The target is a Roadblock/LAMTOR2 domain-containing protein from Desulfobacterales: MNSYAYPISKKNLKKIDQFFKDIQVSPEIIGSFLFHGKTGVLKNNMPDMLKESDLKVLGKTITNNYLIGCSQYPDINEMTLVIANKNMIAKMIDSNLTLIIVSKIFPLSKNILDKLEHLVSDNTGQNR

The starting design is a 64-residue minibinder: MTEDQKARLKATLEAQRQARALAKPGEVPVSMIFKFKSGEFKVAKFPKEEQRKIKKFINFLGNL

Modelled complex:
Amino acid sequence: MNSYAYPISKKNLKKIDQFFKDIQVSPEIIGSFLFHGKTGVLKNNMPDMLKESDLKVLGKTITNNYLIGCSQYPDINEMTLVIANKNMIAKMIDSNLTLIIVSKIFPLSKNILDKLEHLVSDNTGQNR
Amino acid sequence: MTEDQKARLKATLEAQRQARALAKPGEVPVSMIFKFKSGEFKVAKFPKEEQRKIKKFINFLGNL
Repeated sequence: MNSYAYPISKKNLKKIDQFFKDIQVSPEIIGSFLFHGKTGVLKNNMPDMLKESDLKVLGKTITNNYLIGCSQYPDINEMTLVIANKNMIAKMIDSNLTLIIVSKIFPLSKNILDKLEHLVSDNTGQNR
Repeated sequence: MTEDQKARLKATLEAQRQARALAKPGEVPVSMIFKFKSGEFKVAKFPKEEQRKIKKFINFLGNL
């Protein structure tokens, strides 16, 4: 049987899937997706008007600007792109994975922030 | 809410105010906010060259 390499571990994928389920019911969330630098879009809860090709360009652009920010500023753990009165929050949950959440509000609600903190903390602890 | 939580909220709101203030009158604000592990923020303009790459997304959000 061929070895099959996942872009992320099955355990981390389950945690990410649960996070997406938890936040999709929140009315302030316009959409969310998970971008992998080598594979592309791994999870997609964005509005249907934004096609996967649009999300690949978006994910790449956001990740590149996040990484440029990291080269200029120490210890960045989040980037938000403010567009008019909307907010796109990006967090790199590992070196190749960018979680992107589009929200009507900033900061995100405490419930969502707590879930996001647990997701990121578990991933970084597991990687180290 | 703890004092640390209140301070982080204040910093977050100030970062958003600064992000909006970077736009010229009549421009749609497109700005970056970087959050540090310390909880502090740094605000910068999102470059126009980068805005062009994601123009469809910017237009989508601007029309919501």

The site centres on a target strand, N77 to I83, which pairs backbone to backbone with the binder's first strand. The binder's first helix lies over target V82, F106 and P107, while its second helix meets a largely nonpolar patch including target L50, L58, I83, M88 and V102.

All structures and binding effects here are predictions from computer models, not measurements. Each design is compared with the parent, the best design up to that point, and substitutions always refer to the binder.

What is the expected outcome of P29A/I54V/L61I? Binder P29 pairs with the backbone of target A84, I54 touches target V57, L58 and T61, and L61 rests against target I83, K86 and V102.

Result: Binding is predicted to be about the same, so the parent stays. A29 retains the backbone hydrogen bond, and V54 and I61 keep their predecessors' partners. These conservative swaps seem to preserve the fit without improving it.

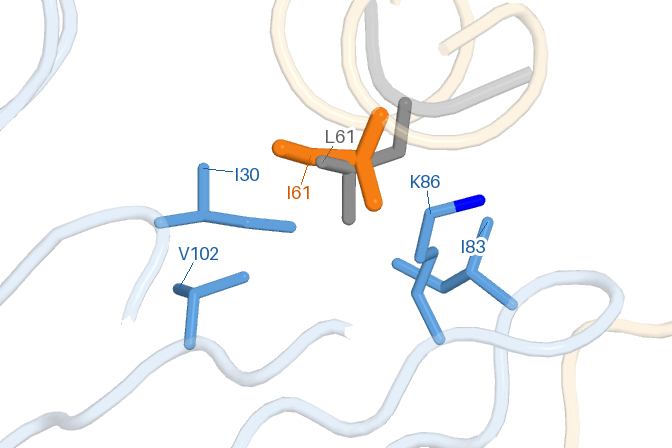
L61I near target I30, I83, K86 and V102, with the old side chain gray, the new one orange and target residues blue. Here and below, any dashes link polar atoms that lie close in one sampled model; the description keeps to bonds found in a majority of the models.

Would F41Y strengthen the binder's grip? F41, on the second strand, only grazes target F106.

Result: No, predicted binding stays roughly where it was. Y41 finds no lasting partner on the target, so its added hydroxyl probably has little to offer.

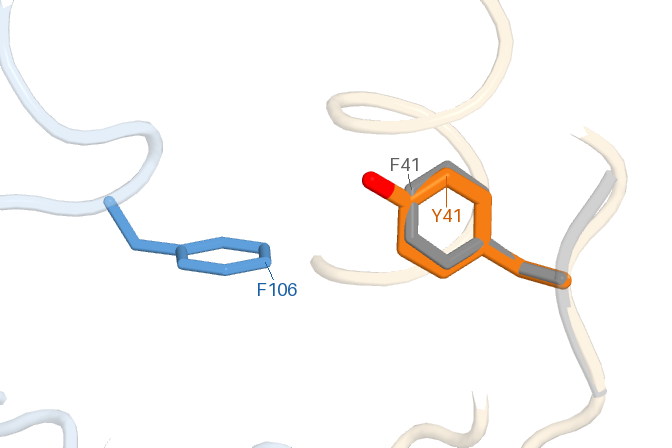
F41Y beside target F106.

Would K56Y be worth keeping? K56, on the second helix, forms a salt bridge with target D54.

Result: Not especially; computed binding barely changes. Y56 lies against target L50 and D54 and hydrogen-bonds to the backbone of M49, which plausibly offsets the lost charge pair.

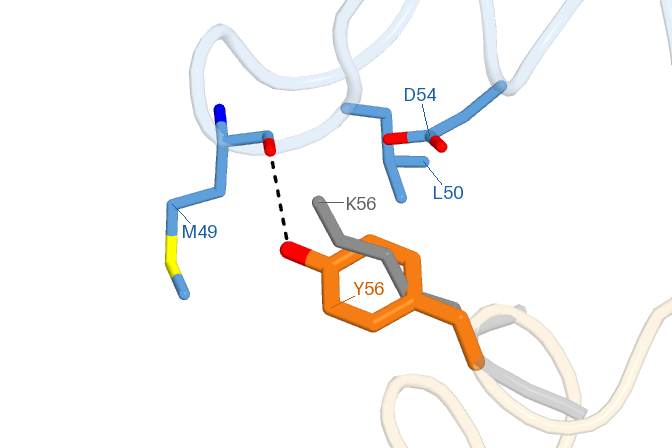
K56Y with target M49, L50 and D54.

What does E50D/F60Y/L64E do to binding? Binder E50 hydrogen-bonds to target N65, F60 covers target P47, M49 and L50, and L64 touches target I30 and K86.

Result: It leaves modelled binding about the same, and the parent stands. D50 still bonds to target N65, Y60 keeps target M49 and L50, and E64 makes only glancing contact. Small gains and losses may cancel.

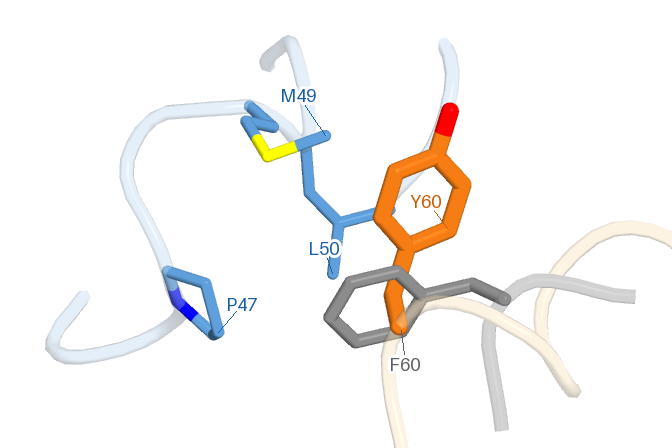
F60Y with target P47, M49 and L50.

How is K42L/A44L/L61M expected to turn out? On the second strand, K42 touches target Y73 and A44 has no steady partner. L61 sits against target I83, K86 and V102.

Result: Binding is expected to improve, and this design becomes the parent. L42 stays on target Y73, L44 makes no steady contact, and M61 adds target N87 to the existing partners. Leucine may suit the aromatic ring, and flexible methionine may settle better into its pocket, but no substitution can be credited separately.

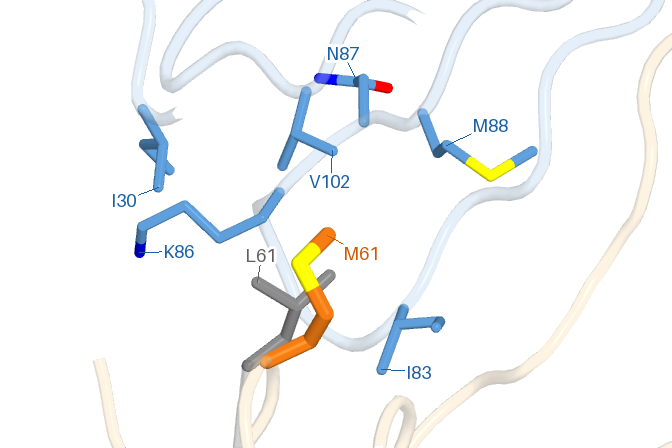
L61M among target I30, I83, K86, N87, M88 and V102.

Would Q16I tighten the grip? Q16, on the first helix, hydrogen-bonds to target N87 and touches F106.

Result: No, it is predicted to weaken it. I16 still touches target F106, but its nonpolar side chain cannot form the hydrogen bond. This position may prefer a side chain with a polar tip.

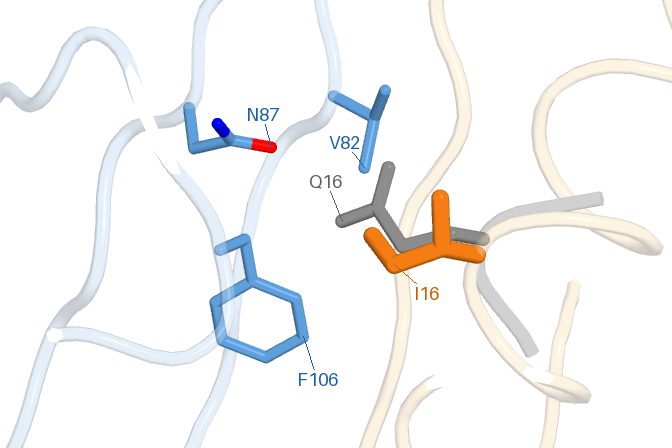
Q16I with target V82, N87 and F106.

If M32I were adopted, would it be worth keeping? M32, in the pairing strand, lies against target M79.

Result: Yes, predicted binding improves, and M32I joins the parent. I32 reaches both target M79 and L81. Isoleucine branches close to the backbone and favors strands, so it may steady the pairing while covering more nonpolar surface. The binder's N-terminus also gains contacts, with M1 and Q5 on target P107 and Q5 bonding to the backbone of L108.

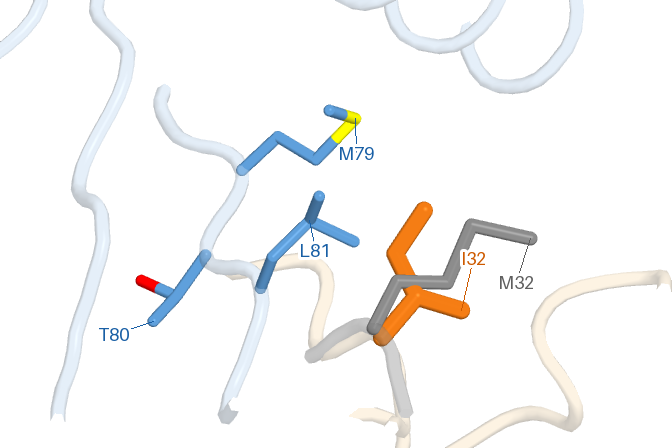
M32I against target M79, T80 and L81.

How does I33Y/F57Y/F60N affect binding? Binder I33 pairs with target T80 and touches V82. F57 nestles among target L50, L58, I83, M88 and V102, and F60 covers target P47, M49 and L50.

Result: It impairs computed binding. Y33 preserves the pairing, but Y57 leaves most of the pocket, touching target D54, V57 and L58, while N60 retains only target L50. Adding polarity to this greasy patch is a likely cost, though the effects are not separated.

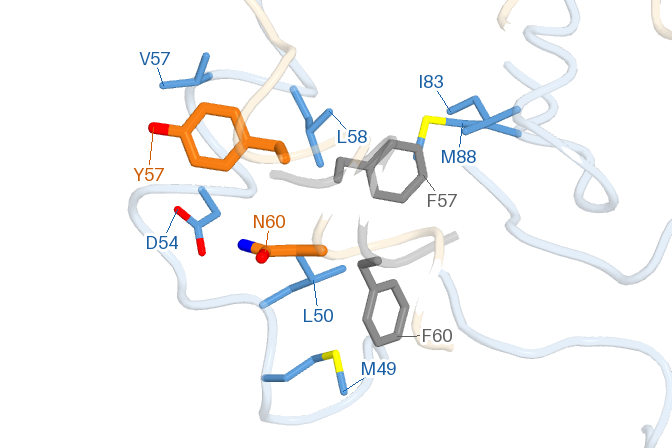
F57Y and F60N with target M49, L50, D54, V57, L58, I83 and M88.

What should we expect from Q5W/Q16K/K35H? Binder Q5 touches target P107, K110 and L113 and bonds to the backbone of L108. In this parent, Q16 touches target V82 and bonds to the backbone of A84. K35 pairs with target N77 and E78.

Result: Predicted binding is much diminished. W5 loses target P107, K16 loses the bond to target A84, and H35 keeps the pairing. Binder M1 and T2 also lose their contacts, so a disturbed N-terminus may contribute.

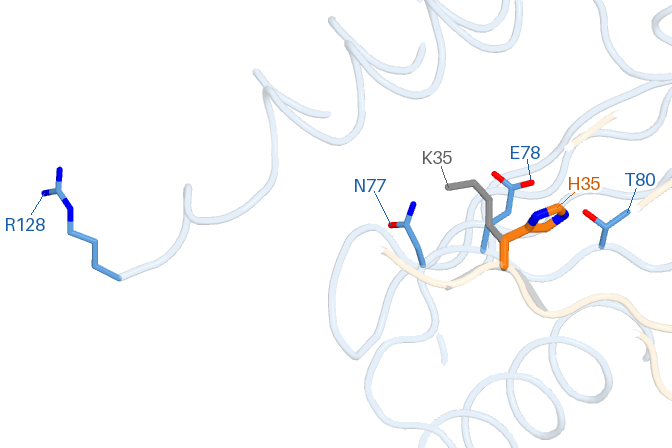
K35H with target N77, E78, T80 and R128.

Would V28H/K35V/F57M give a firmer hold? Binder V28 brushes target I83 and A84, K35 pairs with target N77 and E78, and F57 fills the nonpolar pocket.

Result: No, the modelled hold weakens. H28 remains peripheral and V35 keeps the pairing, but M57 no longer reaches target I83 or V102. Methionine may fill this pocket less well than a broad ring, although the other substitutions could share the blame.

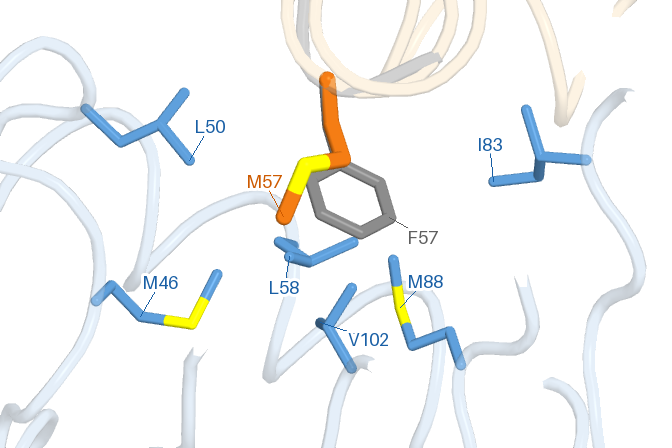
F57M with target M46, L50, L58, I83, M88 and V102.

Is Q16M worth adopting? Q16 lies on target V82 and hydrogen-bonds to the backbone of A84.

Result: No, predicted binding declines sharply. M16 touches target V82 and F106 without that bond, and binder M1, T2 and Q5 all lose contacts. Methionine is about as long as glutamine, which suggests that the polar tip helps position the first helix.

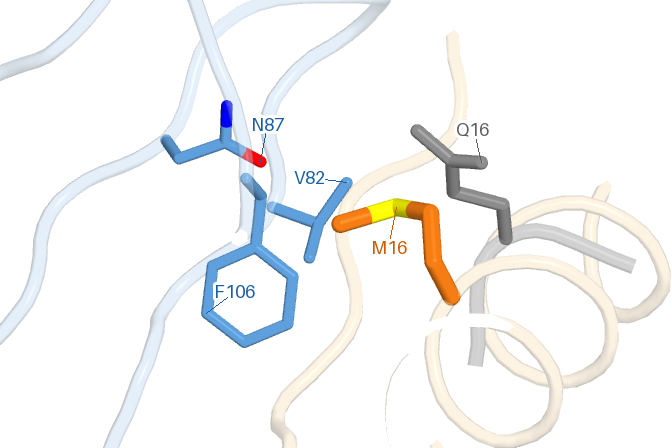
Q16M with target V82, N87 and F106, the old binder overlaid on the new pose.

What does Q16Y/F36Y/K56Q do to binding? Binder Q16 bonds to target A84, F36 rests on target Y73 and I76, and K56 forms its salt bridge with target D54.

Result: It greatly impairs computed binding. Y16 bonds to target N87 instead, Y36 keeps both partners, and Q56 hardly reaches target D54. N-terminal contacts are lost again. Since K56Y gave up the salt bridge without predicted harm, the bulky ring at position 16 is a stronger suspect.

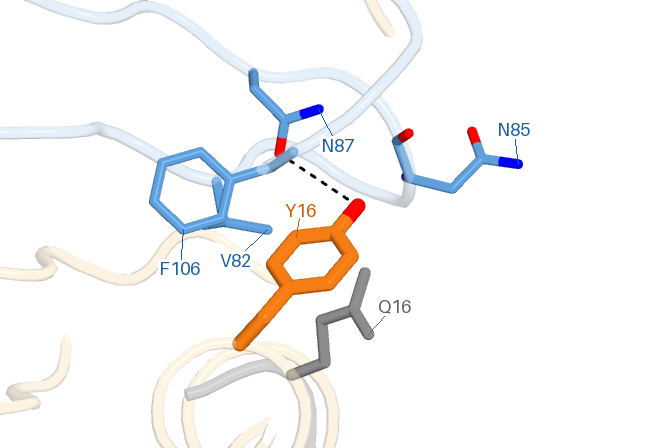
Q16Y with target V82, N85, N87 and F106, the old binder overlaid on the new pose.

What is the likely outcome of L44P/F46I/I54M? Binder L44 now touches target Y73, F46 touches target L81, and I54 meets target V57, L58 and T61.

Result: Binding is predicted to be far weaker. P44 loses its contact, I46 scarcely reaches target L81, and M54 trades target V57 for L81. Proline lacks a backbone NH and may disrupt the binder's second strand, though it is not tested alone.

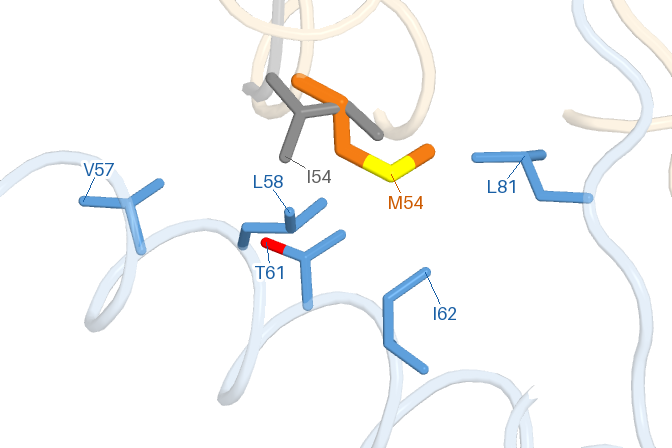
I54M with target V57, L58, T61, I62 and L81.

Would Q16E/F34L/K37S strengthen the grip? Binder Q16 bonds to target A84, F34 lies against target G69, I76 and M79, and K37 pairs with target D75 and touches N77.

Result: No, the predicted grip is much weaker. E16 touches only target F106, L34 exchanges target G69 for Y73, and S37 still bonds to target D75. Several N-terminal contacts disappear. Glutamate cannot donate a hydrogen bond to a backbone carbonyl, which may be part of the problem.

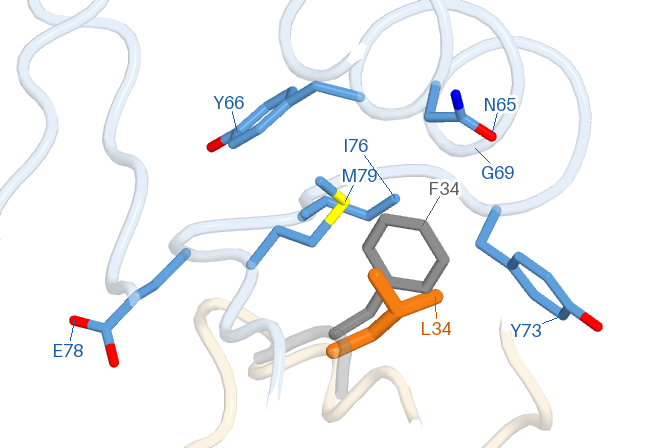
F34L with target N65, Y66, G69, Y73, I76, E78 and M79.

Would K35R be worth keeping? K35 pairs with the backbone of target N77 and E78 and lies against E78.

Result: Not especially; modelled binding hardly moves. R35 adds a hydrogen bond to target N77 but approaches the positive charge of target K91, so attraction and repulsion may balance.

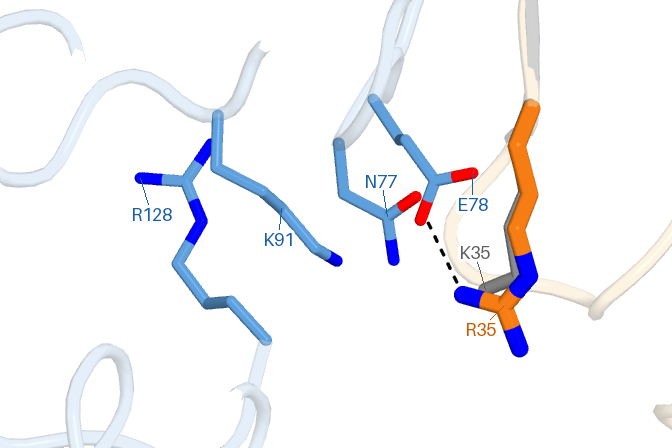
K35R with target N77, E78, K91 and R128.

How does F46Y affect binding? F46, in a binder loop, rests on target L81.

Result: It leaves predicted binding essentially unchanged. Y46 keeps that contact and hydrogen-bonds to target N65, while binder E50 loses some contact with the same asparagine. The new bond apparently brings no net gain.

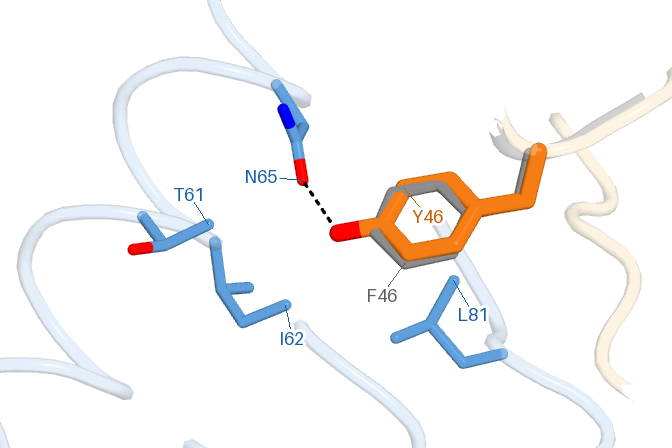
F46Y with target T61, I62, N65 and L81.

What is the expected outcome of Q16K/Q18R/F34L? Binder Q16 meets target V82 and A84, Q18 has no steady partner, and F34 touches target G69, I76 and M79.

Result: Binding is expected to change little, and the parent stays. K16 touches target N85, R18 stays clear of the target, and L34 again meets target Y73, I76 and M79. The bond to target A84 is therefore not indispensable, perhaps because lysine also has a polar, hydrogen-donating tip. The earlier large drops involving Q16K or F34L probably depend on the accompanying substitutions.

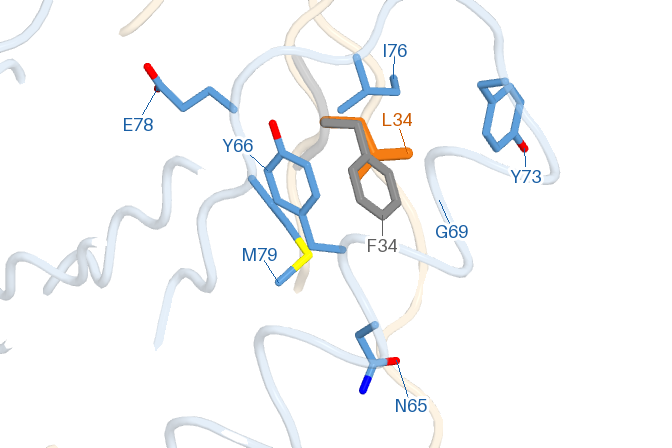
F34L among target N65, Y66, G69, Y73, I76, E78 and M79.

Would T2Y/Q16V/M61K improve the hold? Binder T2 touches target K110, Q16 meets target V82 and A84, and M61 sits against target I83, K86 and V102.

Result: No, the computed hold is far weaker. The binder shifts, and none of the new side chains keeps a steady target contact. Lysine brings charge to a largely nonpolar pocket beside target K86, and valine removes the polar tip at position 16; either could contribute.

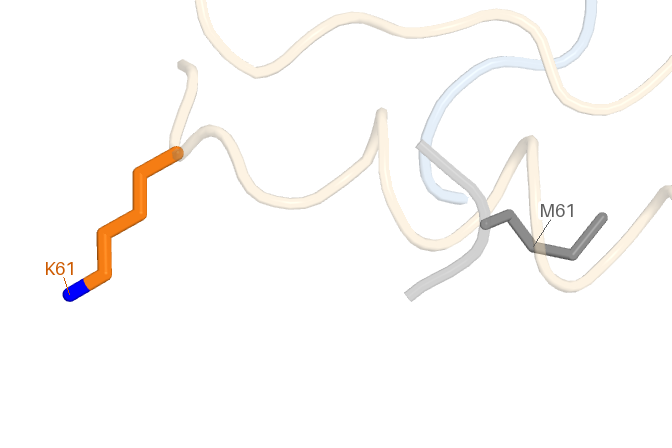
M61K, with the old binder overlaid on the new pose and no target residue near enough to draw.

The best design carries M32I/K42L/A44L/L61M and is predicted to bind far better than the start, with a confidently modelled interface: MTEDQKARLKATLEAQRQARALAKPGEVPVSIIFKFKSGEFLVLKFPKEEQRKIKKFINFMGNL

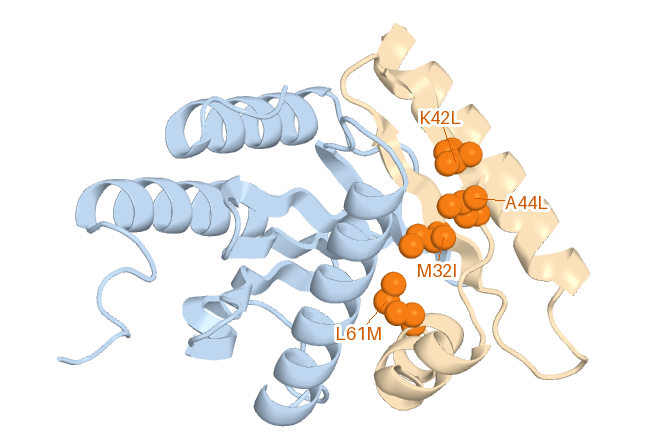
The final complex, with the target pale blue, the binder pale orange and side chains that differ from the start as orange spheres.

The predictions favor a binder whose residues 29 to 37 pair along the target's strand, with isoleucine at 32 covering target M79 and L81. Nonpolar side chains at 34, 36, 42 and 44 suit the surface around target Y73 and I76. On the second helix, the favored arrangement has phenylalanine at 57 in the pocket around target L58 and M88, an aromatic ring at 60, and an uncharged, nonpolar residue such as methionine at 61. On the first helix, glutamine is the safest choice at 16, alongside N-terminal contacts with target P107 and K110.

The models tolerate tyrosine at binder positions 41, 46 and 56 and arginine at 35, but extra hydrogen bonds alone bring no clear reward. They argue against nonpolar replacements at 16 and, less certainly because these come in combinations, against proline at 44, lysine at 61, and smaller or more polar replacements for F57.